Changes to a nanobody against a DUF1330 domain-containing protein

The target is a DUF1330 domain-containing protein from a Leptospiraceae bacterium, possibly one domain of it: MFMLYILVKLRIHADRLSEFEEYEERALSILRKHGGNLLYRLRPAREARTNNAHGFLDAEQNTEMITEIHLLHFPDYDSFQRYGQCPEKERLQAERDLIIAHTDIQLCNALQRPPF

The starting nanobody and first baseline, numbered sequentially along the chain: QVQLVESGGGLVQAGGSLRLACIASGRTGSIKTMAWFRQAPGKEREFVAAINLKDGNTYYGESVKGRFTISRDNAKNTVYLQMNRLKPEDTAVYFCAARNMDFTSNTDELPYFFWGQGTQVTVSS

Backbone model:
């Protein structure tokens, strides 16, 4: 079975971060139930300007939105499909839409080793 | 819990037209994109068209661009595929599909979690 890696970029309403943390706890429980894993949960670094090799310079502290980058993993396509279809995930959607302003999701291939 | 039901398939002569409909039912409020895919016998499933239900933007496969039009009703529970100037190579089972998450690609079938049973379109020469 071919493993799936999913890169998720979230724009979260900054005034709803507490709600996001509570939501995320429940969302991750559903994810794990279907074999998914959150491998990394990242925010753009405040010091990204000094490490500009990746082109990310976001240093705004008083924004209305917070960016998070998540790397997810599923063991196969069937697990990912079952997660996408599951009713518990669907029931969270209205709450999610109030907390998360934008989501961009990309399926990724893993390279056998890093190019560096 | 989304159910998709296609209709409007059938037999048509080359050069003719058909209009397919896909009715979504169940928990449809979370649907972000609806699409049509097709599969001819012995071939891989192929992207045909998609419509983003939030902004109304449409996307088409290269083989159907200019001939097919995807649209939706005001309730956004039904999408249509208007197929004009049909060719024998358009013969396939046409599937309605839906996804409840935003993805960068609209043409990749993997993010579409909900599928109809399909409707046969046969174009005779």
């Amino acid at each position: 079975m071919f493993m799936l890696y999913i890169l998720v970029k979230l724009r979260i309403h900054a005034d709803r971060l507490s709600e996001f943390e509570e939501y995320e706890e429940r969302a991750l429980s559903i994810l794990r139930k279907h074999g998914g894993n959150l491998l990394y949960r990242l925010r753009p670094a405040r010091e990204a300007r000094t490490n500009n090799a990746h082109g990310f310079l976001d240093a705004e502290q008083n924004t209305e939105m917070i960016t998070e980058i998540h790397l997810l993993h599923f063991p196969d396509y069937d697990s990912f499909q079952r997660y996408g279809q599951c009713p518990e995930k669907e029931r969270l959607q209205a709450e999610r839409d109030l907390i998360i302003a934008h989501t961009d999701i990309q399926l990724c291939n893993a390279l056998q080793r890093p190019p560096f | 819990q989304v159910q998709l039901v296609e209709s409007g398939g059938g037999l048509v002569q080359a050069g003719g037209s058909l209009r397919l409909a896909c009715i979504a039912s169940g928990r449809t409020g979370s649907i972000k994109t609806m699409a049509w895919f097709r599969q001819a016998p012995g071939k891989e499933r192929e992207f045909v068209a998609a419509i983003n239900l939030k902004d109304g933007n449409t996307y088409y496969g290269e083989s159907v661009k200019g001939r097919f039009t995807i649209s939706r009703d005001n309730a956004k529970n039904t999408v249509y595929l208007q197929m004009n100037r049909l060719k024998p190579e358009d013969t396939a089972v046409y599937f309605c599909a839906a996804r409840n998450m935003d993805f960068t690609s609209n043409t990749d079938e993997l993010p579409y979690f909900f599928w109809g049973q399909g409707t046969q379109v046969t174009v005779s020469s």

Every structure and binding outcome described here is a computational prediction, and none has been measured.

The first mutant is Y112H, in the binder's CDR3, and the thing to know is that it is predicted to weaken the interaction greatly. Y112 only grazes target Q81, yet with histidine there the nanobody cannot be placed reliably on the target. So light a contact does not explain the loss. The tyrosine may instead help hold the loop in shape.

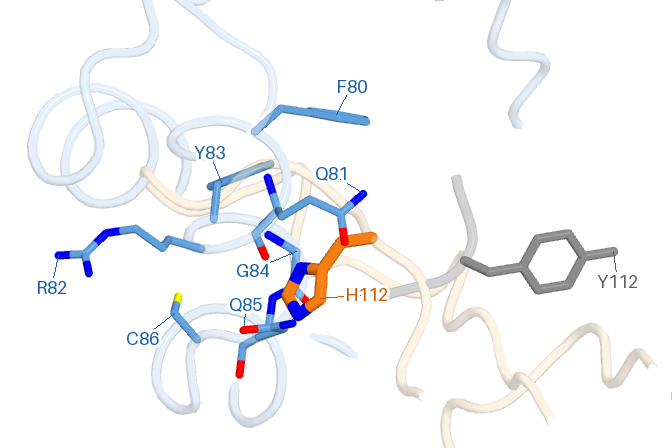
Y112H laid onto the baseline pose near target Q81, G84 and Q85, with the old side chain gray, the new one orange and target residues blue. In every panel, a dashed line is a polar contact in that particular model; the discussion ignores those that don't recur across predictions.

One would expect the mutant with both F113H and F114H in CDR3 to bind far more weakly than the baseline. Binder F113 lies against F80, Q81 and G84 of a target helix and hydrogen bonds through its backbone to Q85, while binder F114 rests on Q85. With two smaller, more polar rings, no dependable binding arrangement emerges. This mutant alone cannot say which change is responsible.

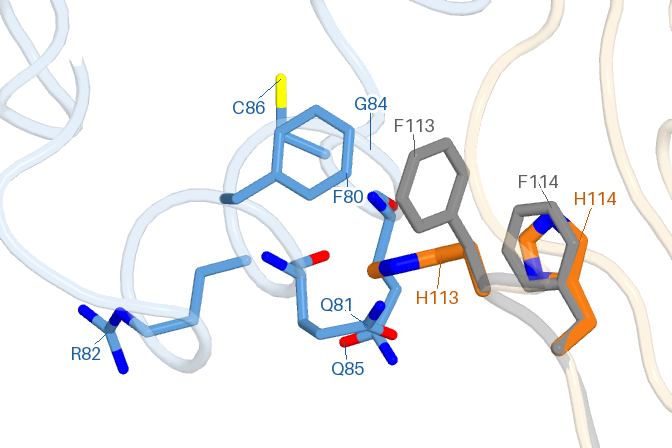
F113H and F114H laid onto the baseline pose near target F80, Q81, G84 and Q85.

If F113H alone is engineered into the binder, the target is predicted to find it an essentially unchanged partner. Histidine keeps the phenylalanine's contacts and adds a hydrogen bond to target Q81. Elsewhere, binder N100 bonds to target K89, and the backbone of binder D102 pairs with that of target I105. The double mutant's loss therefore seems to come from F114H or from the combination. The baseline keeps F113.

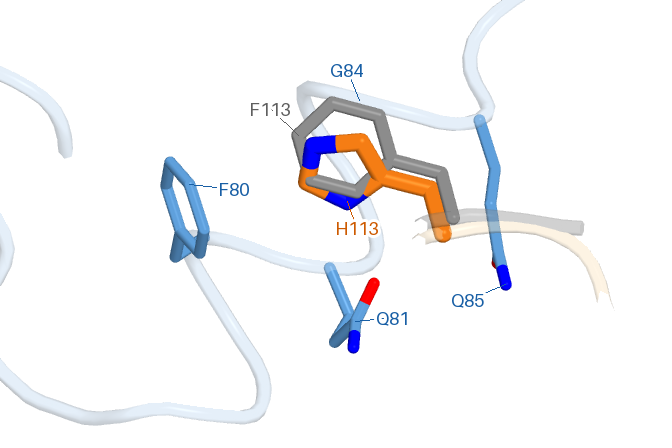
F113H beside target F80, Q81, G84 and Q85.

The CDR3 change N100M is predicted to weaken the interaction. The binder's asparagine hydrogen bonds to target E90 and to the backbone of target G84. A methionine side chain cannot replace those bonds, and the mutant's placement becomes uncertain, which suggests that this spot needs a small polar group.

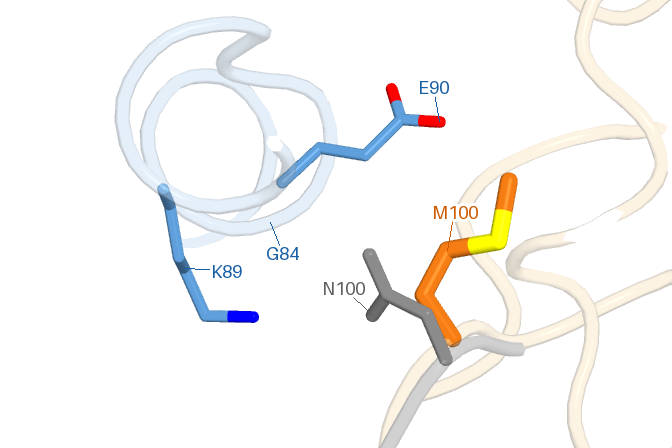
N100M near target G84, K89 and E90.

One would expect R27H, in CDR1, to bind about as tightly as the baseline. Binder R27 sits near the like charge of target R91, while the mostly neutral histidine makes no lasting contact. Removing the possible repulsion brings no clear benefit, perhaps because flexible side chains at the rim can already avoid each other. R27 stays.

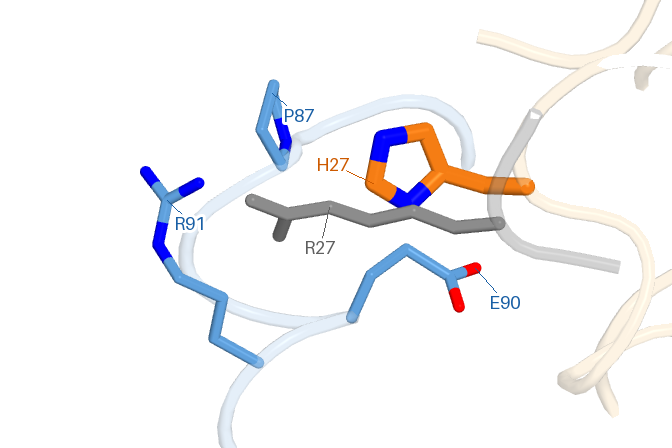
R27H near target P87, E90 and R91.

With S30L engineered into CDR1, the target should find the binder much the same partner, according to the prediction. The serine's hydrogen bond to target E90 gives way to leucine resting against that residue, and binder Q1 also comes to touch E90. The new packing may roughly offset the lost bond, and the change is not kept.

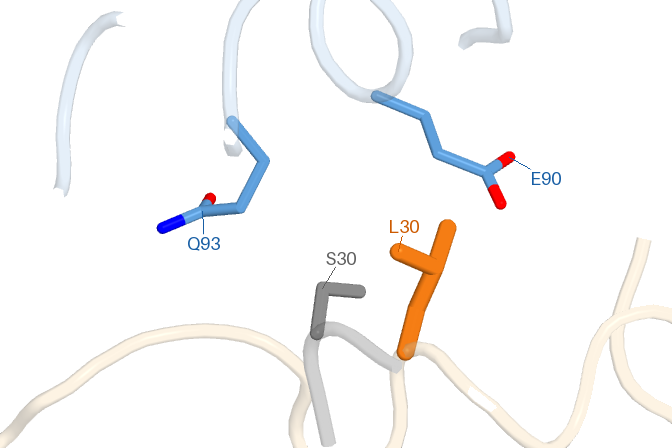
S30L beside target E90 and Q93.

The thing to know about Y112Q, in CDR3, is that it greatly weakens the modelled interaction. As with histidine, a tyrosine that only brushes target Q81 is replaced and the complex no longer settles into a credible arrangement. Both polar substitutes lack the large aromatic ring, so a role for that ring in supporting the loop is plausible, though the target contacts do not show it.

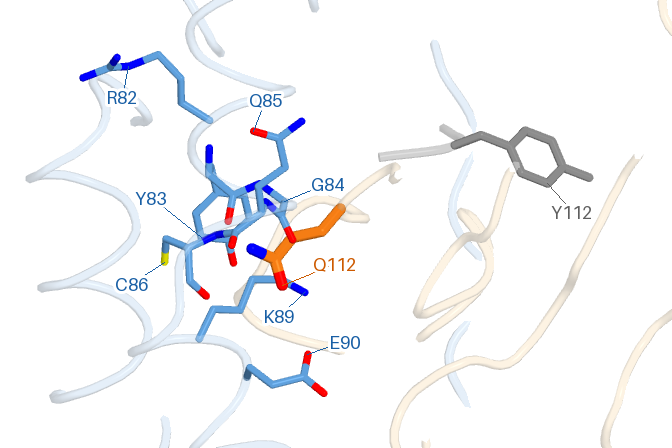
Y112Q laid onto the baseline pose near target G84, Q85, K89 and E90.

One would expect L110R, in CDR3, to bind far more tightly than the baseline. Arginine lies against target Y77 and L107 as leucine does, although the backbone hydrogen bond to target Q81 goes. Binder F103 and P111 now also reach target L107, and binder D102 pairs backbones with target I105, while binder M101 leaves target K89. Arginine's long stem may cover the hydrophobic patch while its charged tip stays in water, letting the loop settle against the target strand. This mutant becomes the baseline.

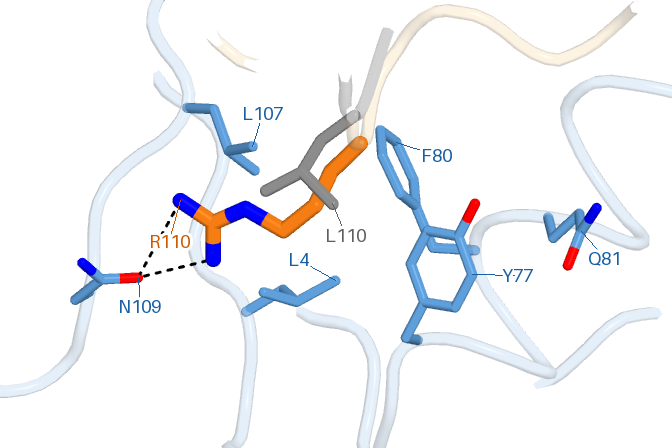
L110R among target L4, Y77, F80, Q81 and L107.

If R110I is engineered into this new baseline, the target is predicted to find it a looser partner. Isoleucine keeps the contacts with target Y77 and L107, adds F80 and recovers the backbone bond to Q81. These gains do not explain the outcome, but they show that extra hydrophobic contact here is not enough. Arginine's reach or charge may matter more, and it stays.

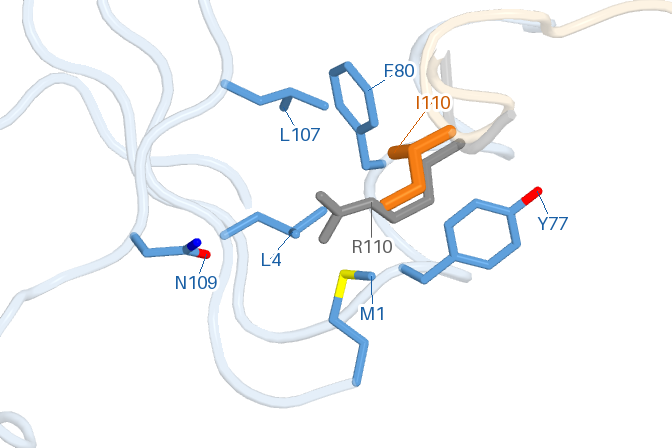
R110I among target L4, Y77, F80 and L107.

The CDR3 change F113Y is predicted to weaken the interaction severely. The phenylalanine fits against target F80, Q81 and G84, and with one added hydroxyl the binder has no well-defined position. Histidine is tolerated here in the starting design, so polarity alone is an unlikely cause. The longer tyrosine probably lacks room against the helix.

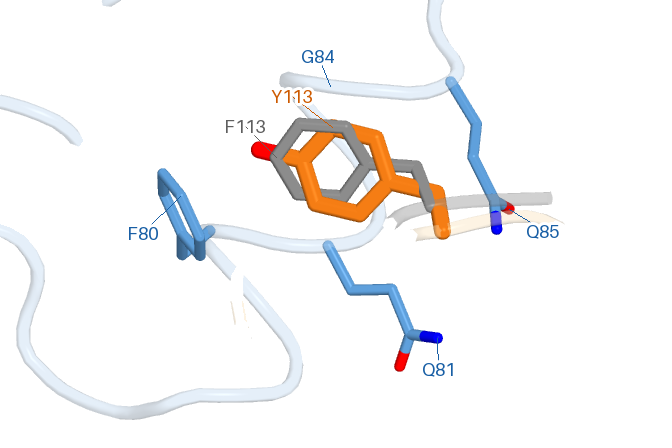
F113Y beside target F80, Q81, G84 and Q85.

One would expect the mutant carrying R27K and S30G in CDR1 to bind more weakly than the baseline. In the current baseline, binder R27 leans on target E90, and binder S30 lightly touches E90 and Q93. Lysine gives up that packing and sits near the positive target R91, while glycine only skims E90. A new backbone bond from binder R110 to target Y77 does not make up the difference. Lost packing or a floppier loop could be the cause, and neither change is isolated.

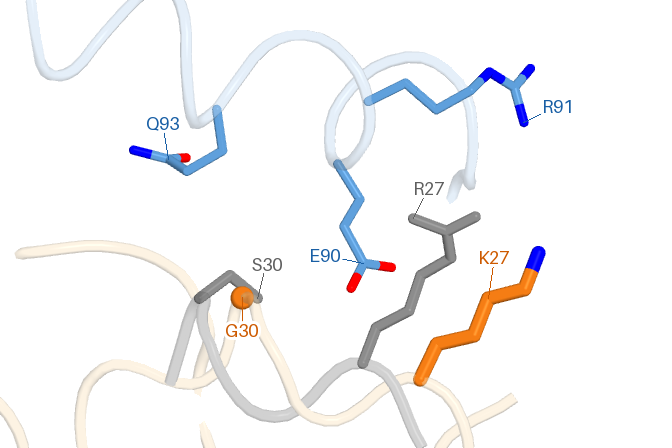
R27K and S30G near target E90, R91 and Q93.

If R110S and P111I are engineered into CDR3 together, the target is expected to find the binder a looser partner. Serine still touches target Y77 and makes a backbone bond to Q81, but it no longer reaches L107. Isoleucine contacts target L107 as proline does, while binder F103 loses that contact. Thinner coverage of L107 may be the cost, though the two changes cannot be separated. Neither is kept.

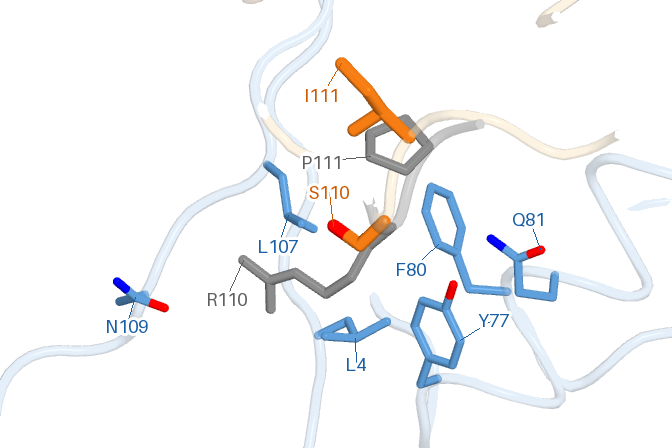
R110S and P111I near target Y77, F80, Q81 and L107.

The thing to know about P111V alone is that it is predicted to strengthen the interaction. Valine keeps proline's contact with target L107, and the backbones of neighboring binder residues R110 and Y112 both gain hydrogen bonds to target Q81, although binder F103 slips off L107. Opening the proline ring may free the loop to line up with Q81 while keeping a compact hydrophobic side chain. The baseline now carries L110R and P111V.

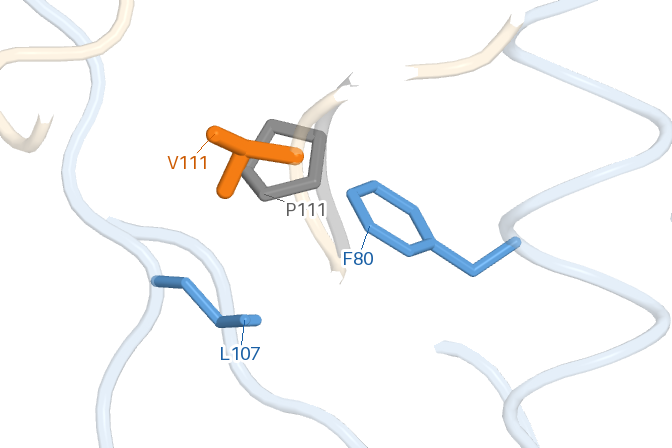
P111V beside target F80 and L107.

One would expect the mutant with T104I and S105D in CDR3 to bind more tightly than the baseline. Binder I104 preserves the threonine's backbone pairing with target I105 and its contact with target Q106, and it also lies against target D104. Binder F103 gains a contact with Q106 too. Neither serine nor aspartate at binder position 105 holds a contact with the target. Isoleucine suits an extended strand and offers more packing surface, but aspartate could act through the loop's shape or charge, so the credit stays with the pair. Both enter the baseline.

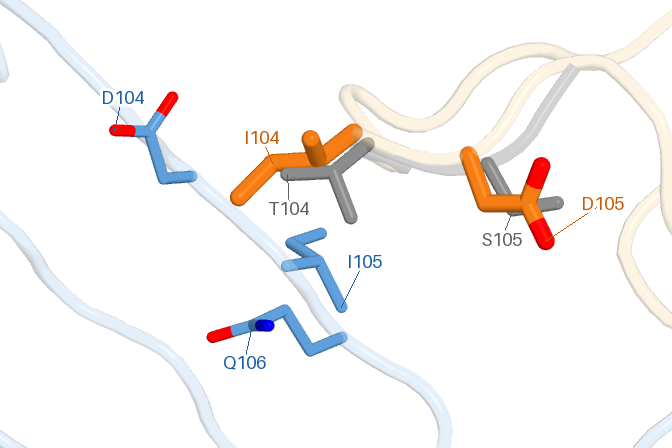
T104I and S105D beside target D104, I105 and Q106.

If N52D is engineered into CDR2, the target is predicted to find the binder about the same partner as before. Neither asparagine nor aspartate has a persistent contact with the target, so the added charge seems too distant to matter. The baseline keeps N52.

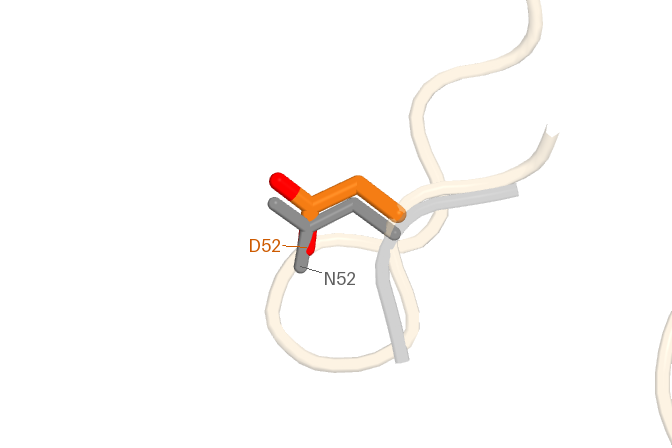
N52D, with no target residue close enough to be drawn.

The CDR3 change R110Y is predicted to weaken the interaction greatly. Tyrosine keeps the contact with target Y77 and the backbone bond to Q81 but loses L107, and binder F103 and I104 both come away from target Q106. A broad, rigid ring may fit poorly where arginine can bend, shifting the loop off the strand. R110 stays.

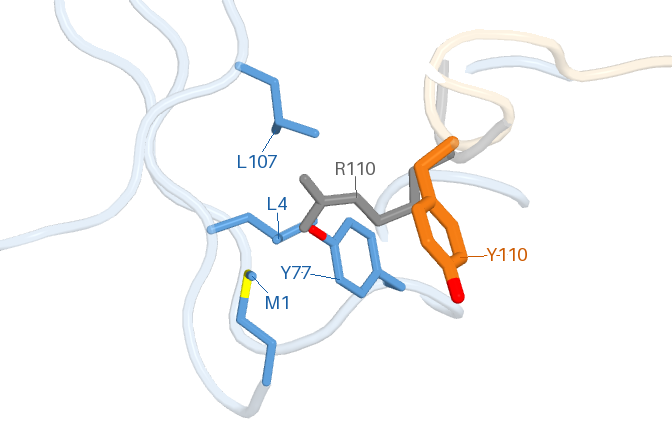
R110Y among target M1, L4, Y77 and L107.

The best design overall carries T104I, S105D, L110R and P111V. It has a confidently modelled interface and is predicted to bind far more tightly than the starting nanobody.

Its sequence is: QVQLVESGGGLVQAGGSLRLACIASGRTGSIKTMAWFRQAPGKEREFVAAINLKDGNTYYGESVKGRFTISRDNAKNTVYLQMNRLKPEDTAVYFCAARNMDFIDNTDERVYFFWGQGTQVTVSS

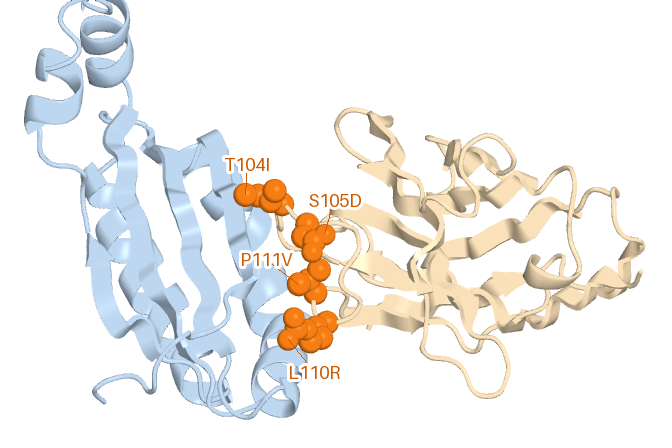
The whole final complex, with the target pale blue, the binder pale orange and the side chains that differ from the start shown as orange spheres.

For this target, the predictions favor a CDR3 that spans the strand from T103 to L107 and the helical surface from Y77 to Q85. Along the strand, binder D102 and I104 pair their backbones with target I105, while binder M101 and F103 supply hydrophobic side chains against target Y83, F80 and I105. Isoleucine at binder position 104 is favored together with aspartate at 105. Over target Y77 and L107, binder position 110 does best with long, flexible arginine, ahead of leucine, isoleucine and tyrosine. Beside it, valine is preferred to proline at 111, with the nearby backbone bonding to target Q81.

Against the helix, the predictions favor tyrosine at binder position 112, a ring no larger than phenylalanine at 113, and keeping F114 against target Q85. Binder position 100 appears to need a polar side chain such as asparagine, which in the final design bonds to the backbone of target G84 and to K89. The single changes tried in CDR1 and CDR2 bring no predicted gain. The changes to avoid are methionine at 100, histidine or glutamine at 112, tyrosine at 110 or 113, and the pairs F113H with F114H, R27K with S30G, and R110S with P111I.